# An antibody Fv against a bacterial helix-turn-helix protein

The binder covers a patch of helices and connecting loops on a putative bacterial HTH-type transcriptional regulator. An alanine-rich helix runs into a glycine-containing turn, flanked by arginines and glutamates.

Target sequence: MAPKATRVTNRIRALRAAAGGMTQAGLAERLGVTRQTVIAIEQGRYSPSLELAFQIARIFEQPLDTVFQYDEG

Starting Fv: VH: QVQLVQSGAEVKKPGASVKVSCKASGYDFTWSILHWVRQAPGQGLEWMGRIEPFEGTTKYAPRLQDRVTMTRDTSTSTVYMELSSLRSEDTAVYYCARLFPSPKAYWGQGTTVTVSS VL: DVVMTQSPLSLPVTLGQPASISCKSSQSVLADPDITLLNWFQQRPGQSPRRLIYWASKRDSGVPDRFSGSGSGTDFTLKISRVEAEDVGVYYCMQMLHVPYTFGQGTRLEIK

Computed backbone of the complex, before any changes:
């Protein structure tokens, strides 16, 4: 049985590029999480907690719904 | 309010080095990448590189990477750009800029560097 | 390097009339379907540059709504709906996806 990806999508890779090339490790350190956690969120393997999602939006100074979206299918 | 204040004008001879400072205030210095952009007299804008202040990591324009060094001092919220082996074509106004996060960009006032024999 | 090509390089405009500046990139600057890393800057005589537009179409804070950006992929346009005297200066596009980041050559806007 294959696990299903979350329907929460994100623009984190594009926002890291817009920040002048912020690395996944750099974002992880700012958030106090592992690099693997950032990778998993970017890849849509699971959605972050609400608090973590707001922290990510705060780092990029963008509205939450610019950073994260819900894929209705 | 966000400000970027740069060090004063410099006159240098060919072969020398120059170090320009950019002091940031009004925001958390470690959260935003700072860019350096220069403009020769009557010419357009040239991106020189950028520094990520949290880790101190840098990216430089390849044509300058052998001569440019960017550093930061988190205790004074200041970034530095040093350009070595100066040539007359390095005469320019040098700007630091915070271009992220959107939706507001900030530029320093510019630092004139004149390289003359 | 990604080459950014602006046209025209000189743009005389009558006050109150529209102006349009083209910028073409040699490679796509699309980072995500909704994020295109194309900026527009204005530089008034003797001043530091000022960003007008980010992500191809979003206005920077405090920029008048007579300025608008559009385009996608490699073709971009900055429009001024009604040129005012304060709009005199040089306008640059800049891509920020591919290192080294690069500017267009600039378009000098002048009042006839």

All structures and binding effects here are computed estimates that experiments would have to confirm. Numbering is sequential along each chain, not by an antibody scheme. Each mutant is made from the running best, initially the starting Fv, and its mutations are kept only where stated.

## Heavy-chain Ser102Trp

Problem: Heavy-chain Ser102 in CDR-H3 grazes target Phe60, Glu61 and Gln62. Does a tryptophan here gain or lose affinity?

Solution: It loses predicted affinity. No reliable pose emerges, but the indole may be too bulky for this spot.

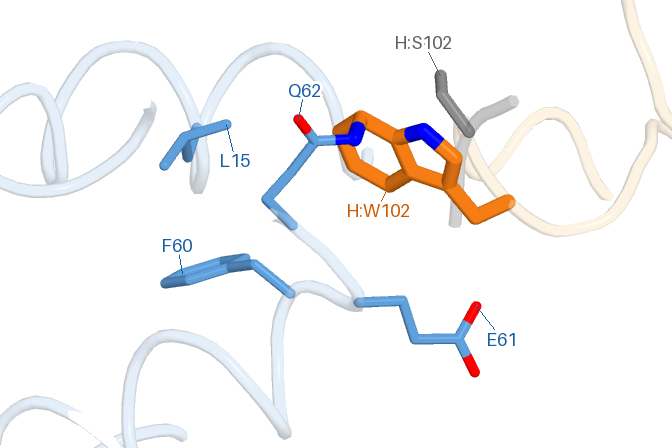
Heavy-chain Ser102Trp, old side chain gray and new orange, with target Leu15, Phe60, Glu61 and Gln62 in blue. Throughout, dashed lines are the polar contacts of just the one model drawn; the discussion ignores those that don't recur across predictions.

## Heavy-chain Ser102Thr and light-chain Tyr101His

Problem: Heavy-chain Ser102 skims the target around Glu61, and light-chain Tyr101 in CDR-L3 brushes target Ala17, Gly20 and Gly21. What happens to binding with threonine and histidine, respectively?

Solution: Binding is predicted to deteriorate. The complex cannot be modelled with confidence, so contacts offer no explanation.

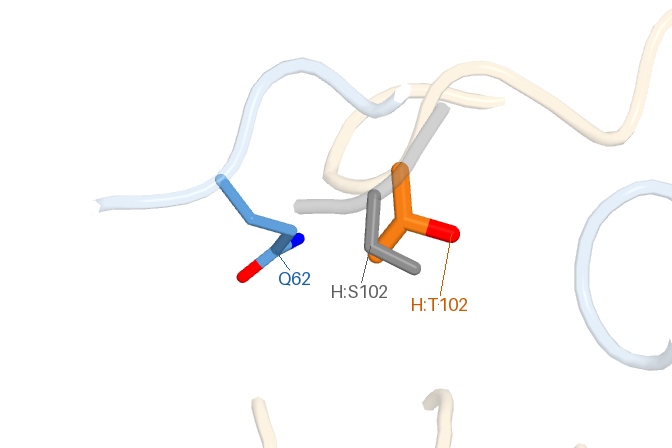
Heavy-chain Ser102Thr beside target Gln62.

## Heavy-chain Arg98Glu and light-chain Ile35His

Problem: Heavy-chain Arg98 in CDR-H3 forms a salt bridge with target Glu61, while light-chain Ile35 in CDR-L1 rests against target Arg11, Ala14 and Leu15. What is the expected outcome of these mutations?

Solution: Diminished binding is expected, and the pose is uncertain. Reversing the charge may repel target Glu61, and histidine may suit a nonpolar contact poorly.

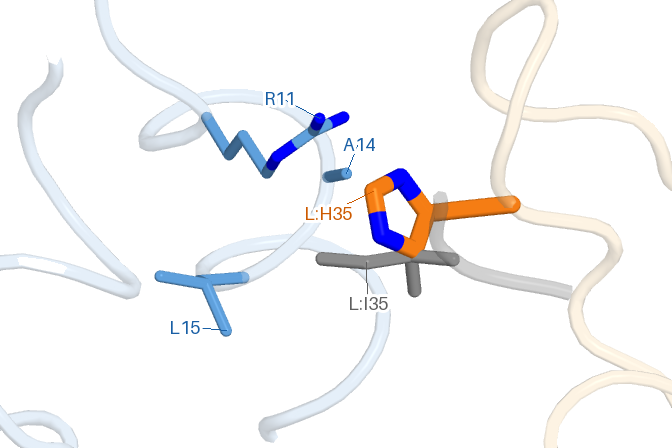
Light-chain Ile35His with target Arg11, Ala14 and Leu15.

## Heavy-chain Glu55Val and light-chain Asp34Gln

Problem: Heavy-chain Glu55 in CDR-H2 lies near target Glu29, and light-chain Asp34 in CDR-L1 makes a salt bridge to target Arg11. Does this mutant gain or lose affinity?

Solution: It gains greatly in predicted affinity and becomes the running best. The valine lies against target Gly26 and Glu29, while the glutamine still touches target Arg11 without the salt bridge. Heavy-chain Ile33 and Glu52 also reach target Met22. Relief of repulsion between the glutamates is a plausible cause, though neither mutation is tested alone.

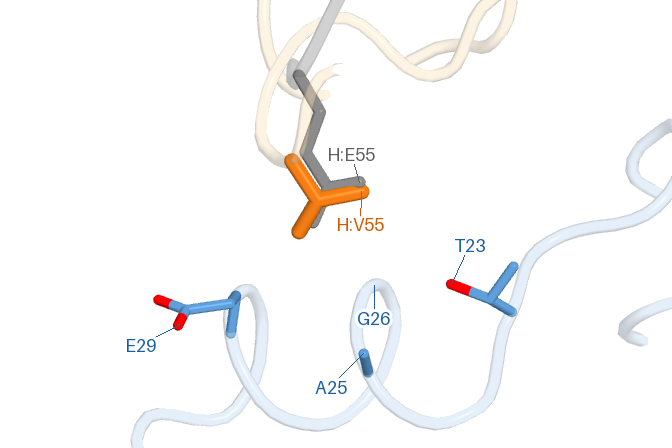
Heavy-chain Glu55Val with target Thr23, Ala25, Gly26 and Glu29.

## Heavy-chain Phe54Ala and Val55Asp

Problem: In CDR-H2, heavy-chain Phe54 contacts target Glu29, and heavy-chain Val55 contacts target Gly26 and Glu29. What happens to binding with alanine and aspartate there?

Solution: Predicted binding stays about level, and the running best stands. The alanine hardly reaches target Glu29, and the aspartate puts a like charge beside it again. Gains elsewhere, including a restored salt bridge from heavy-chain Arg98 to target Glu61, may offset that repulsion.

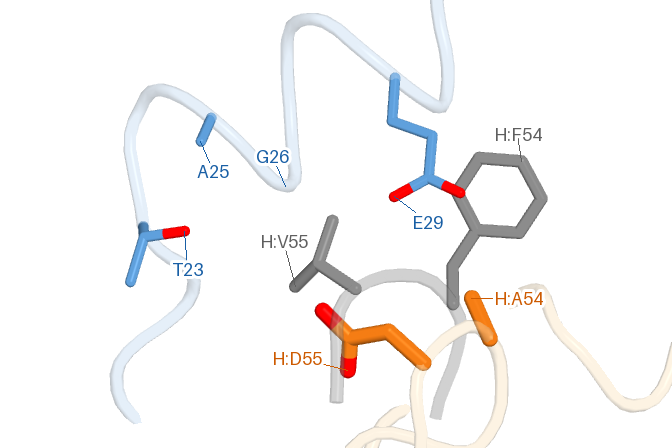
Heavy-chain Phe54Ala and Val55Asp with target Thr23, Ala25, Gly26 and Glu29.

## Light-chain Asp32Asn

Problem: Light-chain Asp32 in CDR-L1 sits against target Arg11 in a salt bridge. What outcome is expected from asparagine?

Solution: Binding is expected to diminish. The amide touches target Arg11 and Ala14 but cannot form the bridge. With size nearly unchanged, the missing charge is the likely cause.

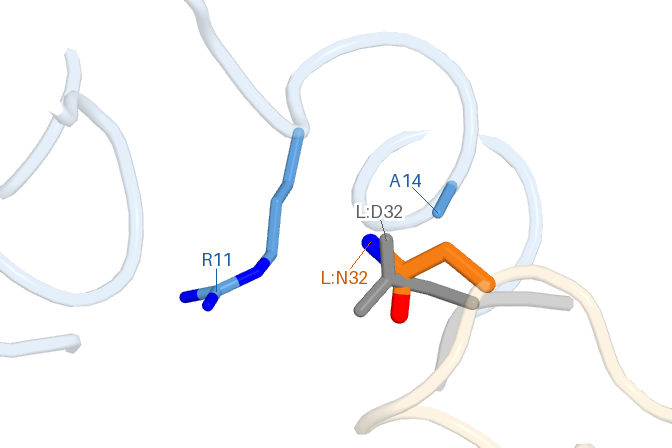
Light-chain Asp32Asn beside target Arg11 and Ala14.

## Heavy-chain Ile33Gln and Ser102Lys

Problem: Heavy-chain Ile33 in CDR-H1 covers target Gly20, Gly21 and Met22, while heavy-chain Ser102 just reaches target Glu61. Is affinity gained or lost in this mutant?

Solution: Predicted affinity falls sharply. The glutamine retains only target Gly20, and the lysine merely brushes target Glu61, Gln62 and Pro63. Poorer coverage of the turn and a long side chain with an unpaired charge could both contribute.

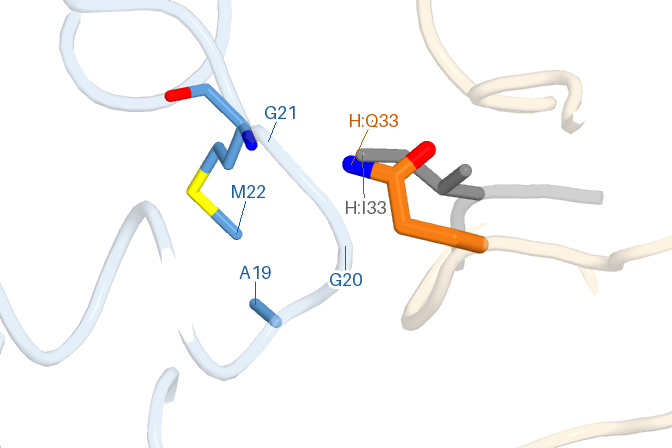
Heavy-chain Ile33Gln with target Ala19, Gly20, Gly21 and Met22.

## Light-chain Ala31Tyr

Problem: Light-chain Ala31 in CDR-L1 rests on target Ala14. What happens to binding when it becomes tyrosine?

Solution: Modelled binding deteriorates. The tyrosine hydrogen-bonds to target Arg13 and lies along Arg13, Ala14 and Ala17 of that helix, so the contacts do not explain the loss.

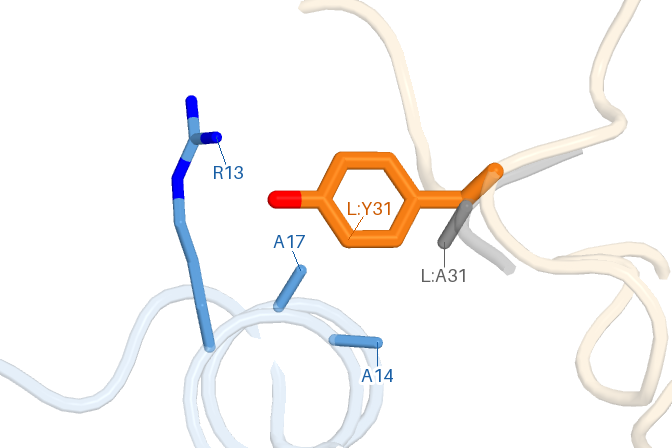
Light-chain Ala31Tyr with target Arg13, Ala14 and Ala17.

## Heavy-chain Ile33Tyr and Thr57Asn

Problem: Heavy-chain Ile33 spans target Gly20 to Met22, and heavy-chain Thr57 in CDR-H2 grazes target Thr23. What is the expected outcome of tyrosine and asparagine here?

Solution: Weaker binding is expected. The tyrosine meets target Ala19, Gly20 and Met22, while the asparagine makes no lasting contact. Heavy-chain Glu52 loses its hydrogen bonds to target Thr23, perhaps because the ring displaces it.

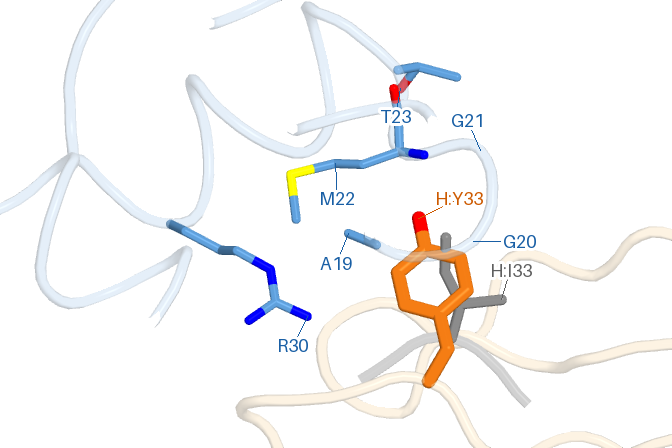
Heavy-chain Ile33Tyr with target Ala19 through Thr23 and Arg30.

## Heavy-chain Ile33Val

Problem: Heavy-chain Ile33 lies across target Gly20, Gly21 and Met22. Does valine, one carbon smaller, gain or lose affinity?

Solution: It loses predicted affinity. Valine reaches only target Gly20, and heavy-chain Arg50 and light-chain Tyr101 each lose a hydrogen bond to the turn's backbone. Isoleucine's shape seems to seat the turn for its neighbours.

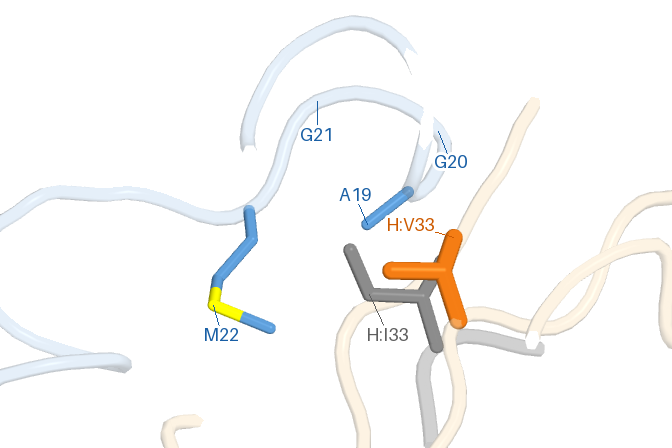
Heavy-chain Ile33Val with target Ala19, Gly20, Gly21 and Met22.

## Heavy-chain Glu52Thr and Ser102His

Problem: Heavy-chain Glu52 in CDR-H2 touches target Met22, hydrogen-bonds to target Thr23 and pairs with target Arg30. Heavy-chain Ser102 skims target Glu61. What happens to binding with both mutations?

Solution: Predicted binding deteriorates badly, with no dependable pose. Threonine probably lacks the reach for the glutamate's bonds, and histidine may crowd CDR-H3.

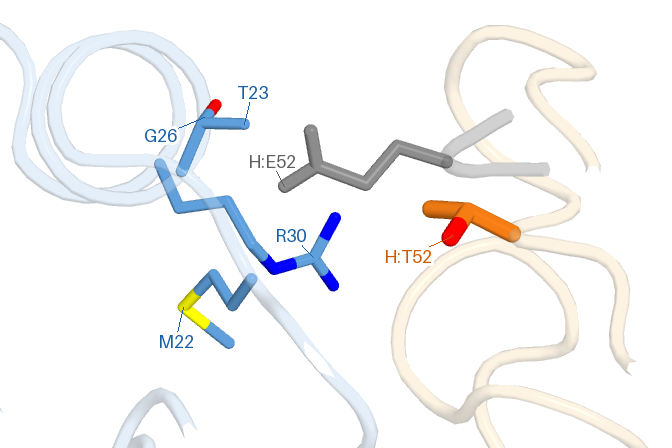
Heavy-chain Glu52Thr with target Met22, Thr23, Gly26 and Arg30.

## Heavy-chain Phe54Ala and Phe100Thr

Problem: Heavy-chain Phe54 leans on target Glu29, and heavy-chain Phe100 in CDR-H3 on target Ala19 and Phe60. What outcome is expected from replacing both rings?

Solution: Improved binding is expected, and this mutant becomes the running best. The alanine lightly touches target Gly26, Glu29 and Arg30, and the threonine grazes target Glu61. Heavy-chain Pro101 shifts from target Glu61 to Ala18, while heavy-chain Glu52 loses its salt bridge. Smaller side chains may let the loops settle, but the contacts give no clear reason, and neither mutation can be credited alone.

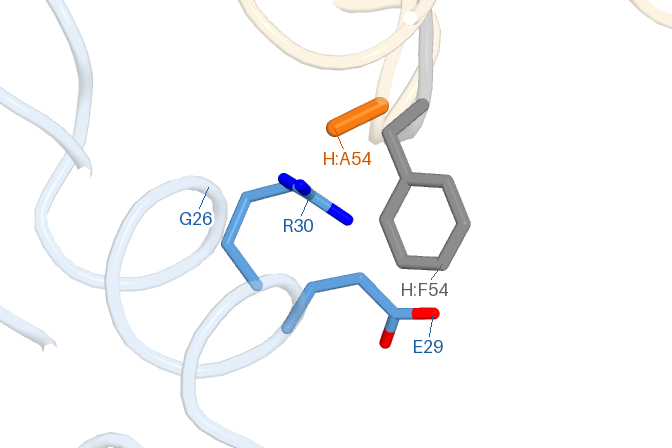
Heavy-chain Phe54Ala with target Gly26, Glu29 and Arg30.

## Heavy-chain Trp31Tyr

Problem: Heavy-chain Trp31 in CDR-H1 lies against target Arg30, Arg58 and Ile59, hydrogen-bonding to the backbone of the last. Does tyrosine gain or lose affinity?

Solution: Neither, by prediction, so tryptophan stays. Tyrosine keeps only target Arg30, which suggests that an aromatic contact there may suffice.

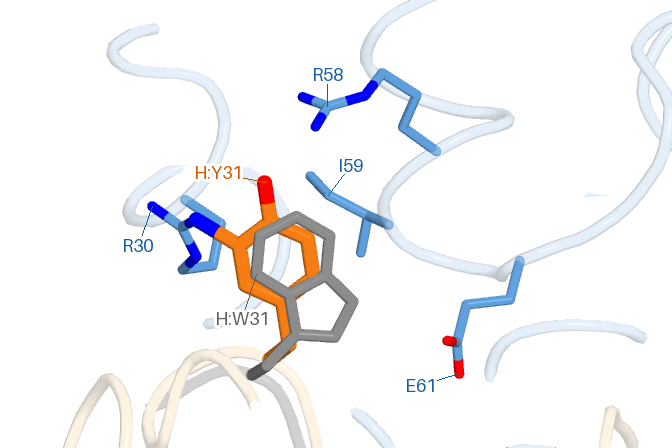
Heavy-chain Trp31Tyr with target Arg30, Arg58, Ile59 and Glu61.

## Heavy-chain Trp31Pro and light-chain Trp55Thr

Problem: Heavy-chain Trp31 contacts target Arg30, Arg58 and Ile59, and light-chain Trp55 in CDR-L2 covers target Leu15, Ala18 and Gln62. What happens to binding with proline and threonine?

Solution: Computed binding deteriorates severely. Neither new residue holds a steady contact with the target. The loss of broad aromatic surfaces is the likely reason, though each mutation's share is unknown.

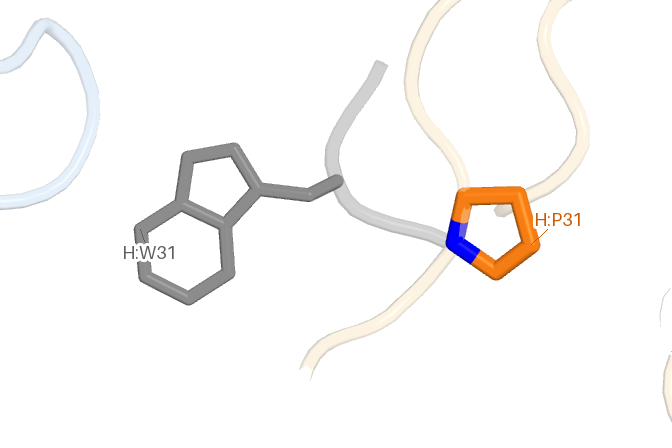
Heavy-chain Trp31Pro, with the old binder laid onto the new pose and no target residue near enough to draw.

## Heavy-chain Ser102Gly

Problem: In the running best, heavy-chain Ser102 now hydrogen-bonds to target Gln62 and the backbone of target Glu61. What is the expected outcome of glycine?

Solution: Binding is expected to improve, making this the running best. Glycine only brushes target Phe60, Glu61 and Gln62, but heavy-chain Thr100 gains a hydrogen bond to target Glu61, and heavy-chain Pro101 reaches target Ala19. Glycine's small size and flexible backbone probably let its neighbours fit more closely.

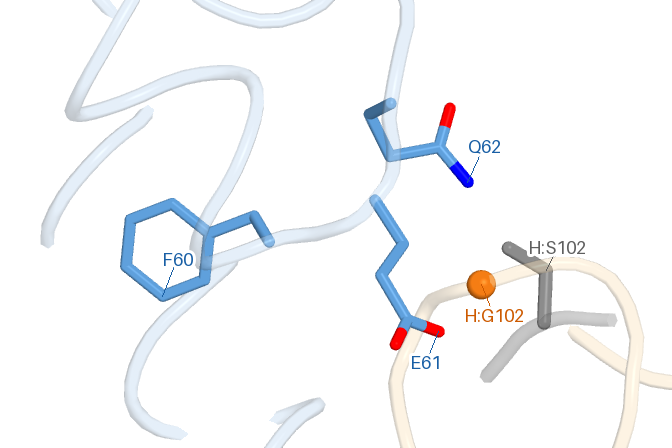
Heavy-chain Ser102Gly with target Phe60, Glu61 and Gln62.

## Heavy-chain Arg98Ser and light-chain Leu37Phe

Problem: Heavy-chain Arg98 pairs with target Glu61, and light-chain Leu37 in CDR-L1 sits on target Ala17 and Ala18. Does this mutant gain or lose affinity?

Solution: It loses a great deal of predicted affinity. The serine has no stable target contact, while the phenylalanine meets the same alanines as the leucine. The lost salt bridge, crowding against the helix, or both may be responsible.

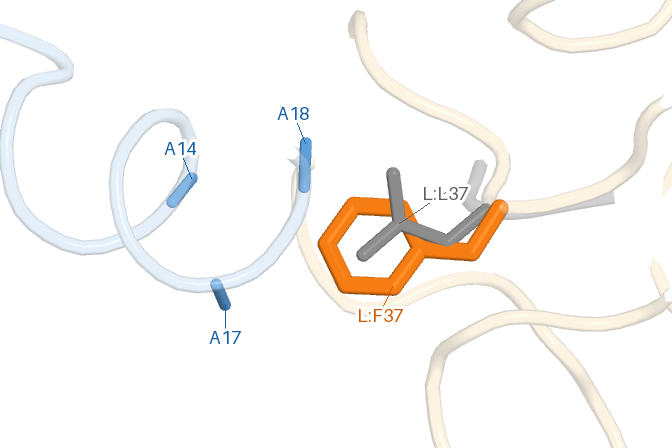
Light-chain Leu37Phe with target Ala14, Ala17 and Ala18.

## Heavy-chain Thr100Ser and Gly102Ser

Problem: Heavy-chain Thr100 presses against and hydrogen-bonds to target Glu61, and heavy-chain Gly102 skims target Phe60 to Gln62. What happens to binding with serine at both positions?

Solution: Binding is predicted to deteriorate. Heavy-chain Ser100 lets go of the target, and heavy-chain Ser102 makes only glancing contact. Between them, heavy-chain Pro101 loses target Ala19, Phe60 and Gln62, suggesting that the whole loop tip sits less snugly.

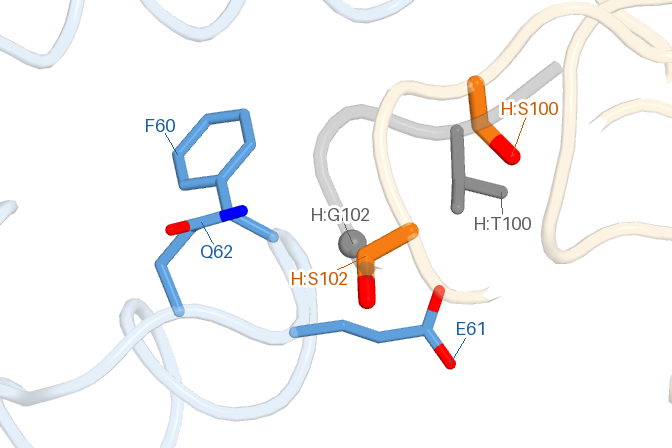
Heavy-chain Thr100Ser and Gly102Ser with target Phe60, Glu61 and Gln62.

## Heavy-chain Thr57Val and light-chain Leu37Phe

Problem: Heavy-chain Thr57 grazes target Thr23, and light-chain Leu37 rests on target Ala17 and Ala18. What outcome is expected from valine and phenylalanine?

Solution: Greatly diminished binding is expected. Both positions keep their partners, but heavy-chain Thr100 loses its hold on target Glu61. Both mutants carrying light-chain Leu37Phe fare far worse, which casts suspicion on the ring without isolating it.

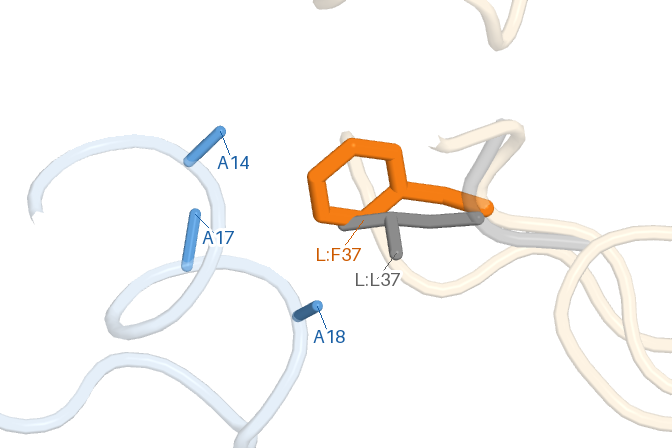
Light-chain Leu37Phe beside target Ala14, Ala17 and Ala18.

## What this target wants from a binder

The best design overall carries heavy-chain Phe54Ala, Glu55Val, Phe100Thr and Ser102Gly with light-chain Asp34Gln. It is predicted to bind far better than the start, and its interface is modelled with confidence.

Final Fv: VH: QVQLVQSGAEVKKPGASVKVSCKASGYDFTWSILHWVRQAPGQGLEWMGRIEPAVGTTKYAPRLQDRVTMTRDTSTSTVYMELSSLRSEDTAVYYCARLTPGPKAYWGQGTTVTVSS VL: DVVMTQSPLSLPVTLGQPASISCKSSQSVLADPQITLLNWFQQRPGQSPRRLIYWASKRDSGVPDRFSGSGSGTDFTLKISRVEAEDVGVYYCMQMLHVPYTFGQGTRLEIK

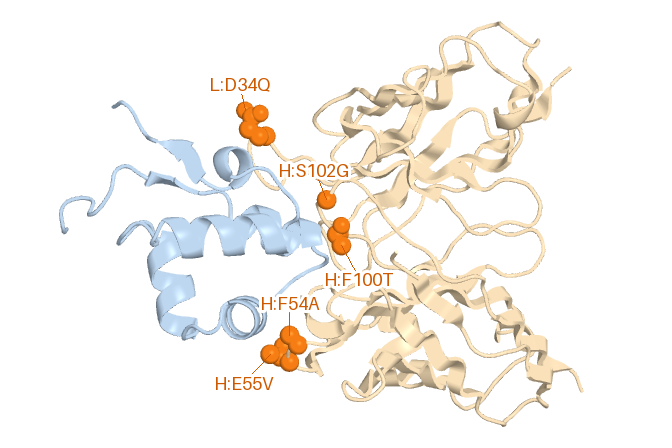
The final complex, target pale blue and binder pale orange, with side chains that differ from the start as orange spheres.

At the target's Gly20 to Thr23 turn, the predictions favor isoleucine at heavy-chain 33, surrounded by hydrogen bonds from heavy-chain Arg50 and Glu52 and light-chain Tyr101. On the alanine-rich helix they favor nonpolar packing by light-chain Ala31, Ile35, Leu37 and Trp55. Opposite charges meet on the flanks, light-chain Asp32 with target Arg11 and heavy-chain Arg98 with target Glu61, though only the first pair is tested alone.

Near target Glu29 and Arg30, the favored combination is an aromatic ring at heavy-chain 31 and small, uncharged residues at heavy-chain 54 and 55. Facing target Phe60 to Gln62, it is a compact tip of heavy-chain Thr100, Pro101 and Gly102.

The predictions argue against bulk at heavy-chain 102 or light-chain 31, shortening heavy-chain Ile33, and neutralizing light-chain Asp32. On the less direct evidence of paired mutations, they also discourage an acid at heavy-chain 55, a ring at light-chain 37, and replacing heavy-chain Glu52 or Arg98.